# Shaping a two-helix minibinder against a phage terminase small subunit

The surface we are looking at belongs to a P27 family phage terminase small subunit from Bacillaceae. The binder covered a stretch of helices and loops where aromatic and aliphatic side chains lay among charged and polar ones. The structures and the effects on binding were all computed, and none has been tested experimentally.

Here is the target: MNPEIEELYEKILEQVQQLGEIRDTDKVVIERLAFNIHTAKECEQKLLNEGFILEGLHGLKEHPAVAIKNKSEAKIREGFVLLGLDFASQLKKKASDDGKDPWSDFL

And here is the starting minibinder, 64 residues long: SRSERERERRRLRAEIRSLLEAYPSLVLKVIETSGDDGERFKRALASSAAAILSLIAELREVSS

Co-folded model of the target and the binder:
């Protein structure tokens, strides 16, 4: 396994462990999240080196890494939701721990 | 006045939206970053969460 992806996996695992027990299904999501974070970083580095716009046969075109980066970023956000790392999930957890729902008057 | 409250509501909603849109990027920074910079991102994440809650409370007061 790529050492950078392994490091990301361990860091994500640490964050998720703070929320509760790790299920086997969580481990699959963490692996995919680590891969997508790595992919987005590689795409970012490629775009920084080559620019966002390329000369094509018939004029300017978008670098292919833009689309790959955008897809990876969408998957990252999906992973955060599945693992409870998004804002709404953190708010619900804090409300449960304190016995109050800070959203109750807003929602 | 009504138009002052409308402008304040619009400002608060825009600020809340901006912070909510940036929140996943802060989570990602916490995951990607080690050491002192990582701890700064963790504090920024906590501060962002607190700011969102404060702005929501403000919006409710202006709307009541």
């Amino acid at each position: 396994m790529n050492p950078e992806i392994e490091e990301l996996y361990e860091k994500i695992l640490e964050q998720v462990q703070q929320l509760g027990e790790i299920r086997d299904t969580d481990k699959v999501v963490i692996e995919r999240l680590a891969f997508n974070i790595h992919t987005a970083k590689e795409c970012e580095q490629k775009l920084l080196n080559e620019g966002f716009i390329l000369e094509g046969l018939h004029g300017l075109k978008e670098h292919p890494a833009v689309a790959i980066k955008n897809k990876s970023e969408a998957k990252i956000r999906e992973g955060f939701v599945l693992l409870g790392l998004d804002f709404a999930s953190q708010l619900k957890k804090k409300a449960s721990d304190d016995g109050k729902d800070p959203w109750s008057d807003f929602l | 006045s009504r138009s002052e409250r409308e402008r304040e509501r619009r400002r608060l909603r825009a600020e809340i939206r901006s912070l909510l849109e940036a929140y996943p990027s802060l989570v990602l920074k916490v995951i990607e970053t080690s050491g002192d910079d990582g701890e700064r991102f963790k504090r920024a994440l906590a501060s962002s969460a607190a700011a969102i809650l404060s702005l929501i409370a403000e919006l409710r007061e202006v709307s009541s």

The binder's first helix set P24, V27, L28 and I31 against the target's F80, and L20 and Y23 against the target's F87. Its second helix also met F87, then ran on toward the target's W103, D105 and F106. Each mutant was made from the current lead, the best design up to that point, and compared with it.

## 1. R60Q

Introducing R60Q was predicted to leave binding to the target intact. On the binder's second helix, arginine had rested against the target's D105, and glutamine hydrogen-bonded to it instead. The positive charge seemed dispensable, and the starting design remained the lead.

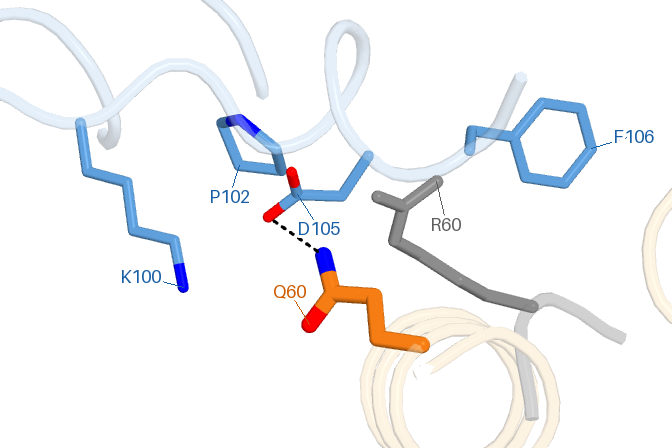
R60Q beside the target's P102, D105 and F106, with the old side chain in gray, the new one in orange and target residues in blue. Throughout, dashed lines are the polar contacts of just the one model drawn; the description keeps to bonds found in a majority of the models.

## 2. L28D

Relative to the current lead, L28D seemed in the model to strongly disfavor complex formation. This first-helix leucine had lain against the target's I37 and F80, and with aspartate the binder could not be placed reliably. Pressing a short, charged side chain into that greasy patch was probably too costly. Leucine stayed.

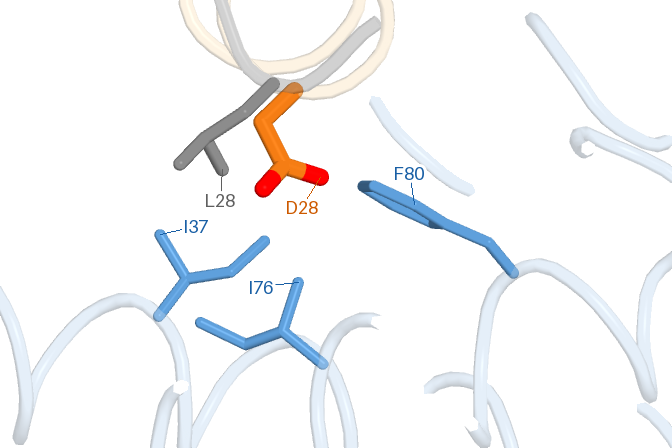
L28D laid onto the earlier design's pose, with the target's I37, I76 and F80.

## 3. E32V

E32V was predicted to render the binder far less potent at binding the target. Glutamate, at the end of the first helix, had touched the target's I37, while the mutant gave no trustworthy complex to inspect. Valine is nonpolar and a poorer helix former, and either property may have mattered. The change was dropped.

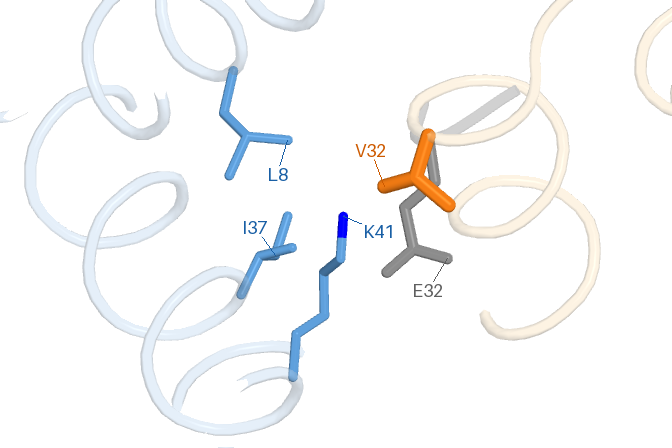
E32V with the target's L8, I37 and K41.

## 4. Y23R/I31L

Honestly, the modeled Y23R/I31L mutant looked like a big step backward. On the first helix, Y23 had met the target's D86 and F87, and I31 its I12 and F80. Afterward, the binder's placement was uncertain. Losing the aromatic ring or reshaping the aliphatic side chain could have spoiled the fit, but neither was tried alone. Both were discarded.

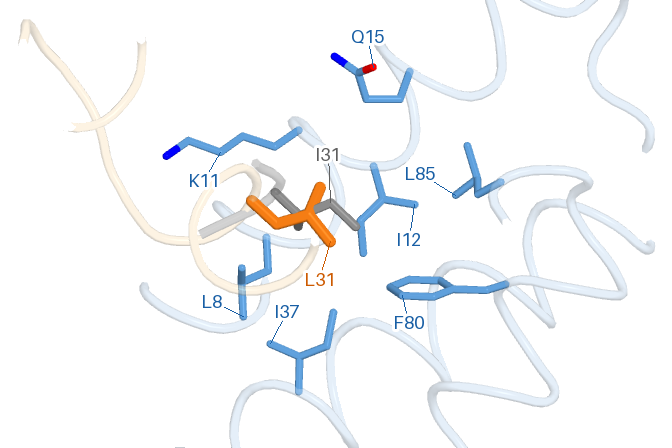
I31L among target residues including K11, I12, F80 and L85.

## 5. L59V

For L59V, predicted affinity was similar to that of the current lead. Leucine, late in the second helix, had reached the target's F106, whereas the shorter valine kept no consistent contact. That touch apparently contributed little, and the lead did not change.

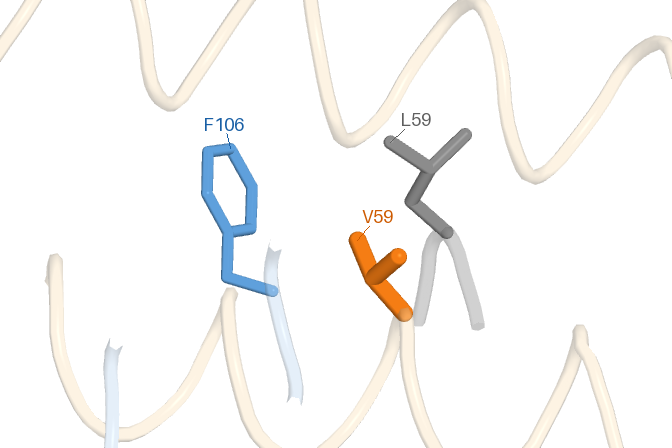
L59V beside the target's F106.

## 6. L53Y

The binder with L53Y was expected to bind more avidly than the current lead. This second-helix leucine had contacted the target's F87 and L91. Tyrosine kept only F87, where an aromatic partner may have fitted better.

Elsewhere, the binder's T33 backbone and S34 gained hydrogen bonds to the target's K11 and E7, respectively, and its K42 formed a salt bridge with the target's E14. The binder's R60 left the target's D105. The benefit may therefore have come from a wider resettling of the interface. L53Y was carried forward.

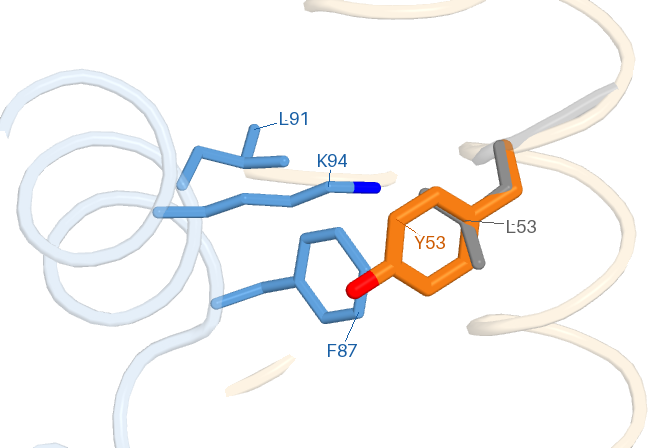
L53Y with the target's F87, L91 and K94, the old binder laid onto the new pose.

## 7. R60M

Introducing R60M left computed binding about where it was. In the new lead, the binder's R60 lay against the target's F106, and methionine settled on P102 and W103 instead. The binder's V30 also met the target's Q15. A flexible nonpolar chain suits such rings, but it brought no clear advantage, so arginine stayed.

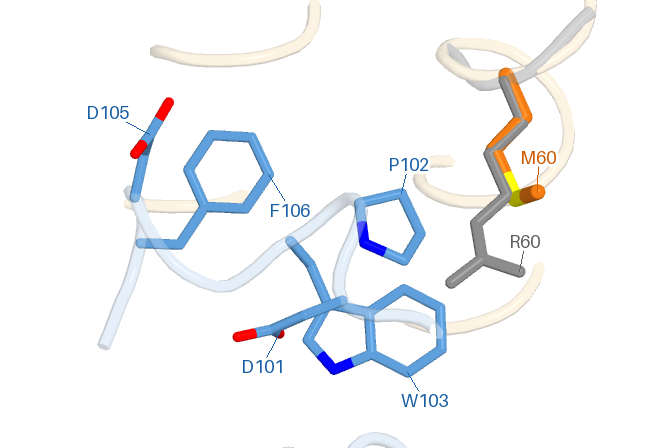
R60M near the target's P102, W103, D105 and F106.

## 8. E32D/L59I

Relative to the current lead, E32D/L59I appeared to disfavor formation of the modeled complex. At binder position 32, the shorter acid gave up the target's I37 and made a salt bridge with its K41. Isoleucine at 59 kept leucine's contact with the target's F106. The earlier tolerance of valine at 59 cast suspicion on aspartate, a weak helix former, though it was not isolated. Despite its new salt bridge, the pair was dropped.

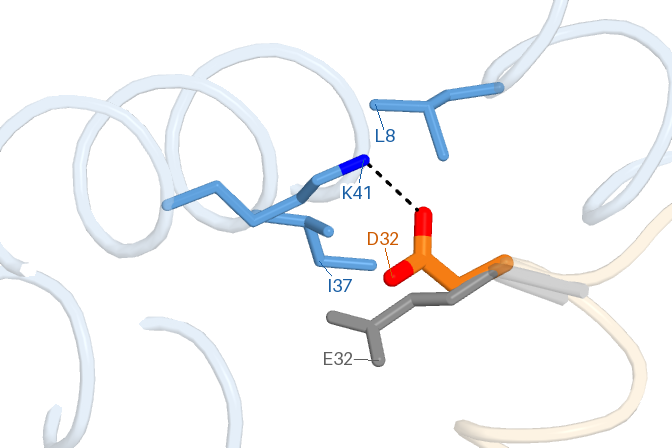
E32D with the target's L8, I37 and K41.

## 9. R13K/L45K

R13K/L45K was predicted to make the binder more potent at binding the target. On the first helix, lysine at 13 still lay against the target's F106 but lost arginine's hydrogen bond to that residue's backbone. On the second, L45 had only grazed the target's Q15, whereas lysine hydrogen-bonded to Q15 and Q18. The binder's L20 and V27 also picked up the target's A88 and L85, respectively.

An amine suits those glutamine amides, which offered a plausible explanation, but the changes arrived together and shared the credit. Both entered the lead alongside L53Y.

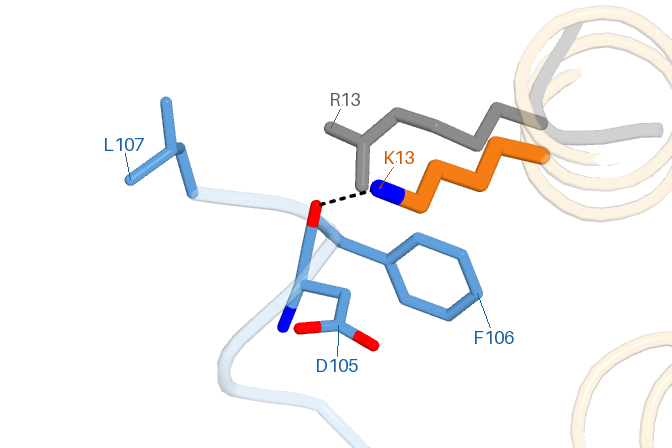
R13K beside the target's D105, F106 and L107.

## 10. A49S/R60Q

Honestly, the prediction for A49S/R60Q looked like a wash. On the second helix, serine sat against the target's F87 as alanine had, and glutamine made fuller contact with the target's P102 than arginine. The binder's K13 gained a salt bridge to the target's D105, while its L20 traded the target's A88 for F106. Serine was presumably small enough to fit, but neither change was kept.

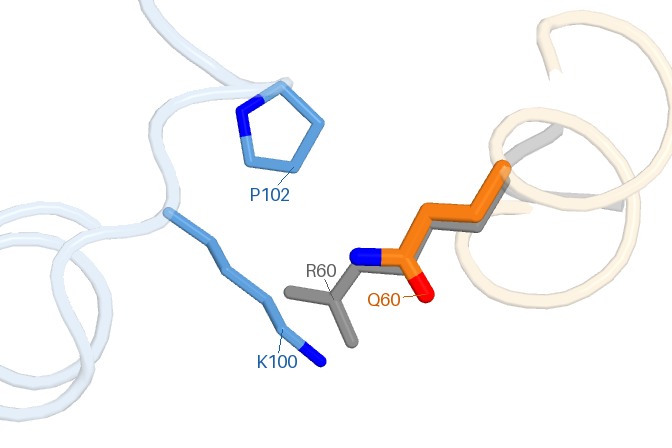
R60Q with the target's K100 and P102.

## 11. L20I

With L20I, computed affinity was similar to the current lead's. Isoleucine preserved this first-helix position's contacts with the target's F87, A88 and L91 and added F106, while the binder's Y53 reached the target's K94. The site seemed to accept either hydrophobic shape at this size. Leucine remained.

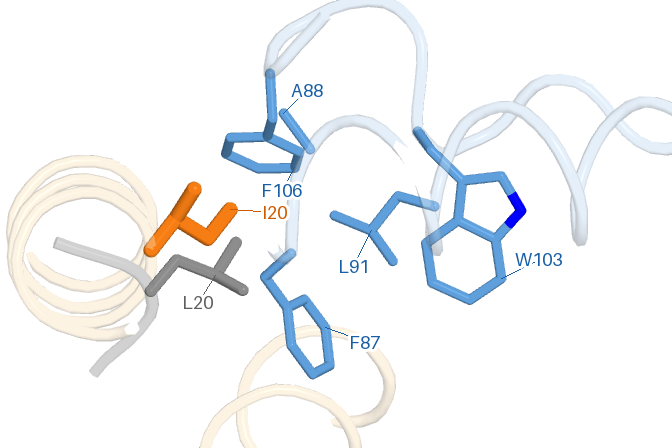
L20I among the target's F87, A88, L91, W103 and F106.

## 12. E32N/K42Y

The binder with E32N/K42Y was expected to bind about as avidly as the current lead. Its E32 had leaned on the target's I37 and K41, while asparagine merely brushed those and L8. At binder position 42, a faint contact with the target's E14 became a faint one with Q18. Neither charge appeared essential, at least in this pairing, and the lead stood.

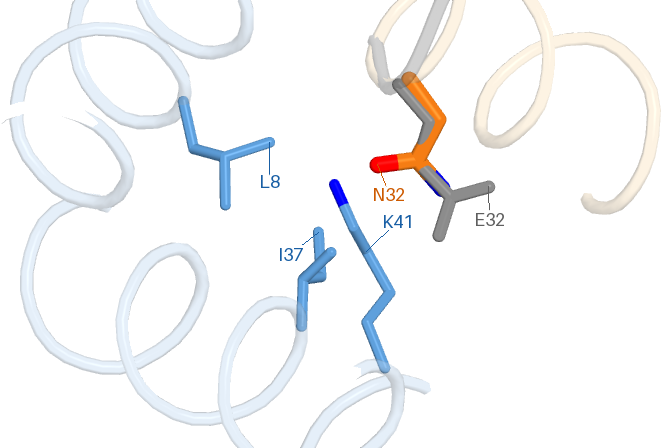
E32N with the target's L8, I37 and K41.

## 13. A49W/Y53I

Introducing A49W/Y53I was predicted to lower binding sharply. Both second-helix positions still touched the target's F87, and tryptophan also reached Q90. On the first helix, however, L20, P24 and V27 lost the target's A88, D86 and L85, respectively. The bulky indole may have wedged that helix away, although removing the tyrosine could also have hurt. Neither change survived.

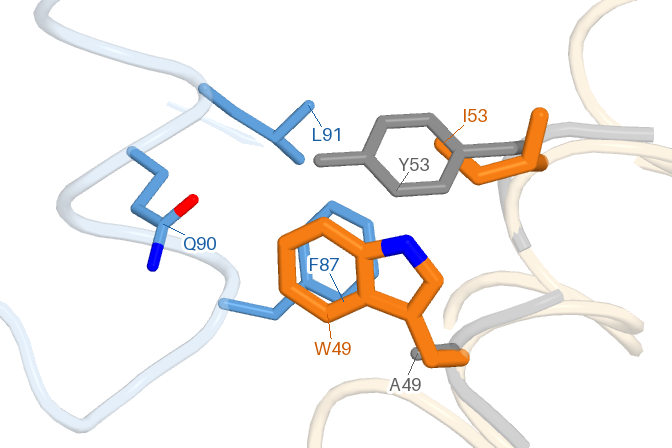
A49W/Y53I with the target's F87, Q90 and L91.

## 14. P24S

Against the current lead, P24S seemed to disfavor complex formation in the model. This first-helix proline had fitted against the target's F80 and D86, whereas serine scarcely reached F80. The binder's V27 lost the target's L85, and its K45 lost the hydrogen bond to the target's Q18. New contacts from the binder's Y23 and Y53 to the target's Q90 and K94 did not compensate. Proline is often unwelcome in helices, but its compact ring apparently suited this spot, and it stayed.

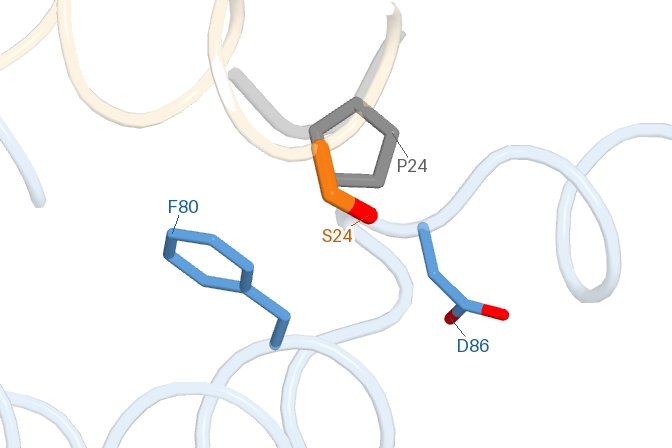
P24S beside the target's F80 and D86.

## 15. P24Y/I56Y

P24Y/I56Y was computed to render the binder much less potent at binding the target. Tyrosine at 24 kept the target's F80 but exchanged D86 for I76 and R77. Tyrosine at 56, on the second helix, added the target's K94 and P102 to isoleucine's partners, L91 and W103.

The binder's E21 even gained a salt bridge with the target's R77, yet its V27 and K45 lost the same contacts as with P24S. That echo suggested that replacing proline disturbed the fit, though I56Y may have contributed. The pair was set aside.

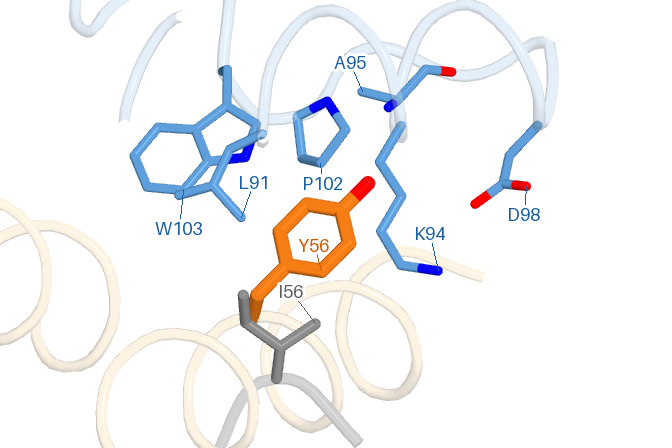
I56Y among target residues including L91, K94, P102 and W103.

## 16. R9A

Frankly, R9A looked like a wash in the prediction. Early in the binder's first helix, neither arginine nor alanine made lasting contact with the target, so there was probably little to lose. The lead was unchanged.

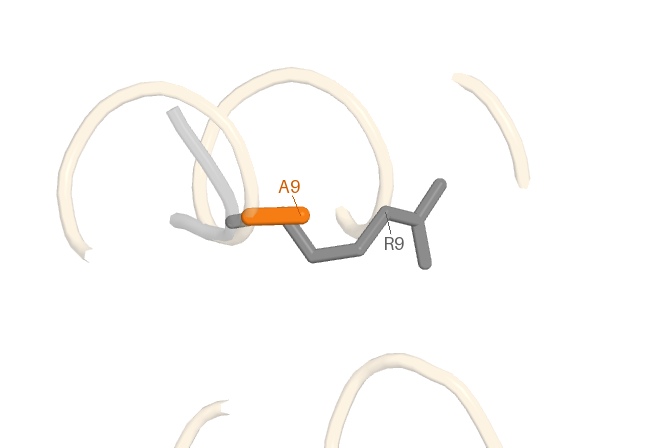
R9A, with no target residue close enough to be drawn.

## 17. L20A

For L20A, predicted affinity was lower than the current lead's. Leucine had nestled against the target's F87, A88 and L91, while alanine only skimmed F87 and W103. The binder's I56 also lost the target's W103, although its Y53 gained the target's K94. Since isoleucine had been tolerated, the likely requirement was hydrophobic bulk. Leucine was retained.

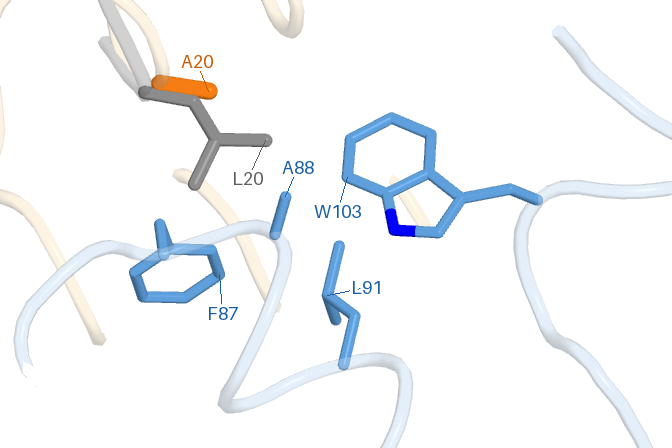
L20A with the target's F87, A88, L91 and W103.

## 18. K42R

The binder with K42R was expected to hold the target about as avidly as the current lead. By now this second-helix lysine hardly reached the target's E14, and arginine found no stable partner. The position seemed peripheral, and lysine stayed.

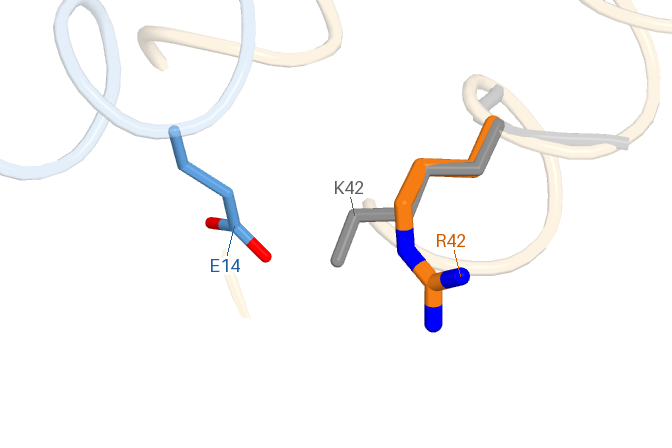
K42R near the target's E14.

## 19. R17V/E32W

Introducing R17V/E32W lowered predicted binding greatly. On the first helix, valine lost arginine's marginal contact with the target's F106, and tryptophan kept the target's K41 but lost I37. Together with E32V, this suggested that position 32 disliked hydrophobic replacements, although valine at 17 might also have weakened the helix. Both changes were rejected.

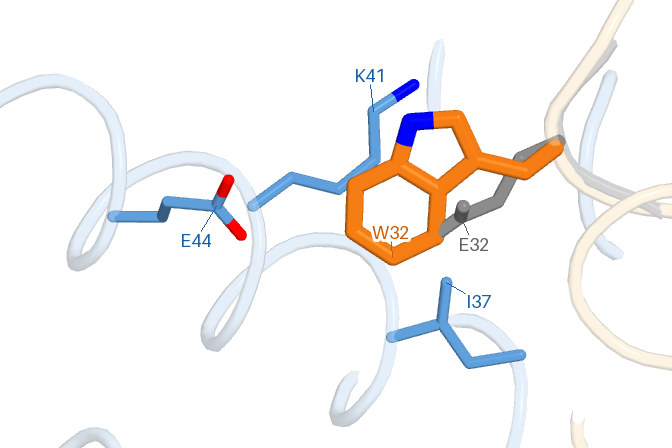
E32W with the target's I37, K41 and E44.

## What this target wants from a binder

The best design overall carried R13K/L45K/L53Y. It was predicted to bind far better than the starting design, and its interface was modeled with confidence.

Here is its sequence: SRSERERERRRLKAEIRSLLEAYPSLVLKVIETSGDDGERFKRAKASSAAAIYSLIAELREVSS

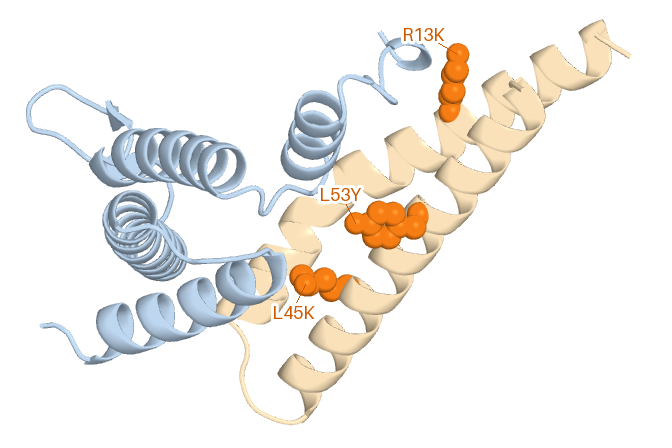
The whole final complex, with the target in pale blue, the binder in pale orange and the side chains of R13K/L45K/L53Y as orange spheres.

The predictions favored a close, largely hydrophobic fit around the target's F80 and F87. Around F80, that meant proline at binder position 24 and aliphatic side chains at 27, 28 and 31. Around F87, it meant leucine or isoleucine at binder position 20, a small residue at 49 and tyrosine at 53, supported by the binder's Y23 and I52. Farther along, the binder's I56 covered the target's L91 and W103, and its K13 and I16 met the target's F106. Binder positions 16, 27 and 52 were never varied, and 23, 31, 49 and 56 changed only in pairs, so their preferences were less certain.

Toward the polar edge, the models favored lysine at binder position 45, facing the target's Q15 and Q18, in combination with lysine at 13. Binder position 32 did well with glutamate and tolerated asparagine in one pairing, whereas the mutant carrying aspartate fell behind. Binder positions 9, 42, 59 and 60 offered some latitude but no clear gain.

The predictions argued against a charge like aspartate's at binder position 28, shrinking 20 to alanine and replacing the proline at 24. They also discouraged hydrophobic residues at 32 and, more tentatively, large aromatics at 49 or 56. New contacts alone were a poor guide, since several mutants gained them and still lost predicted affinity as the existing fit loosened.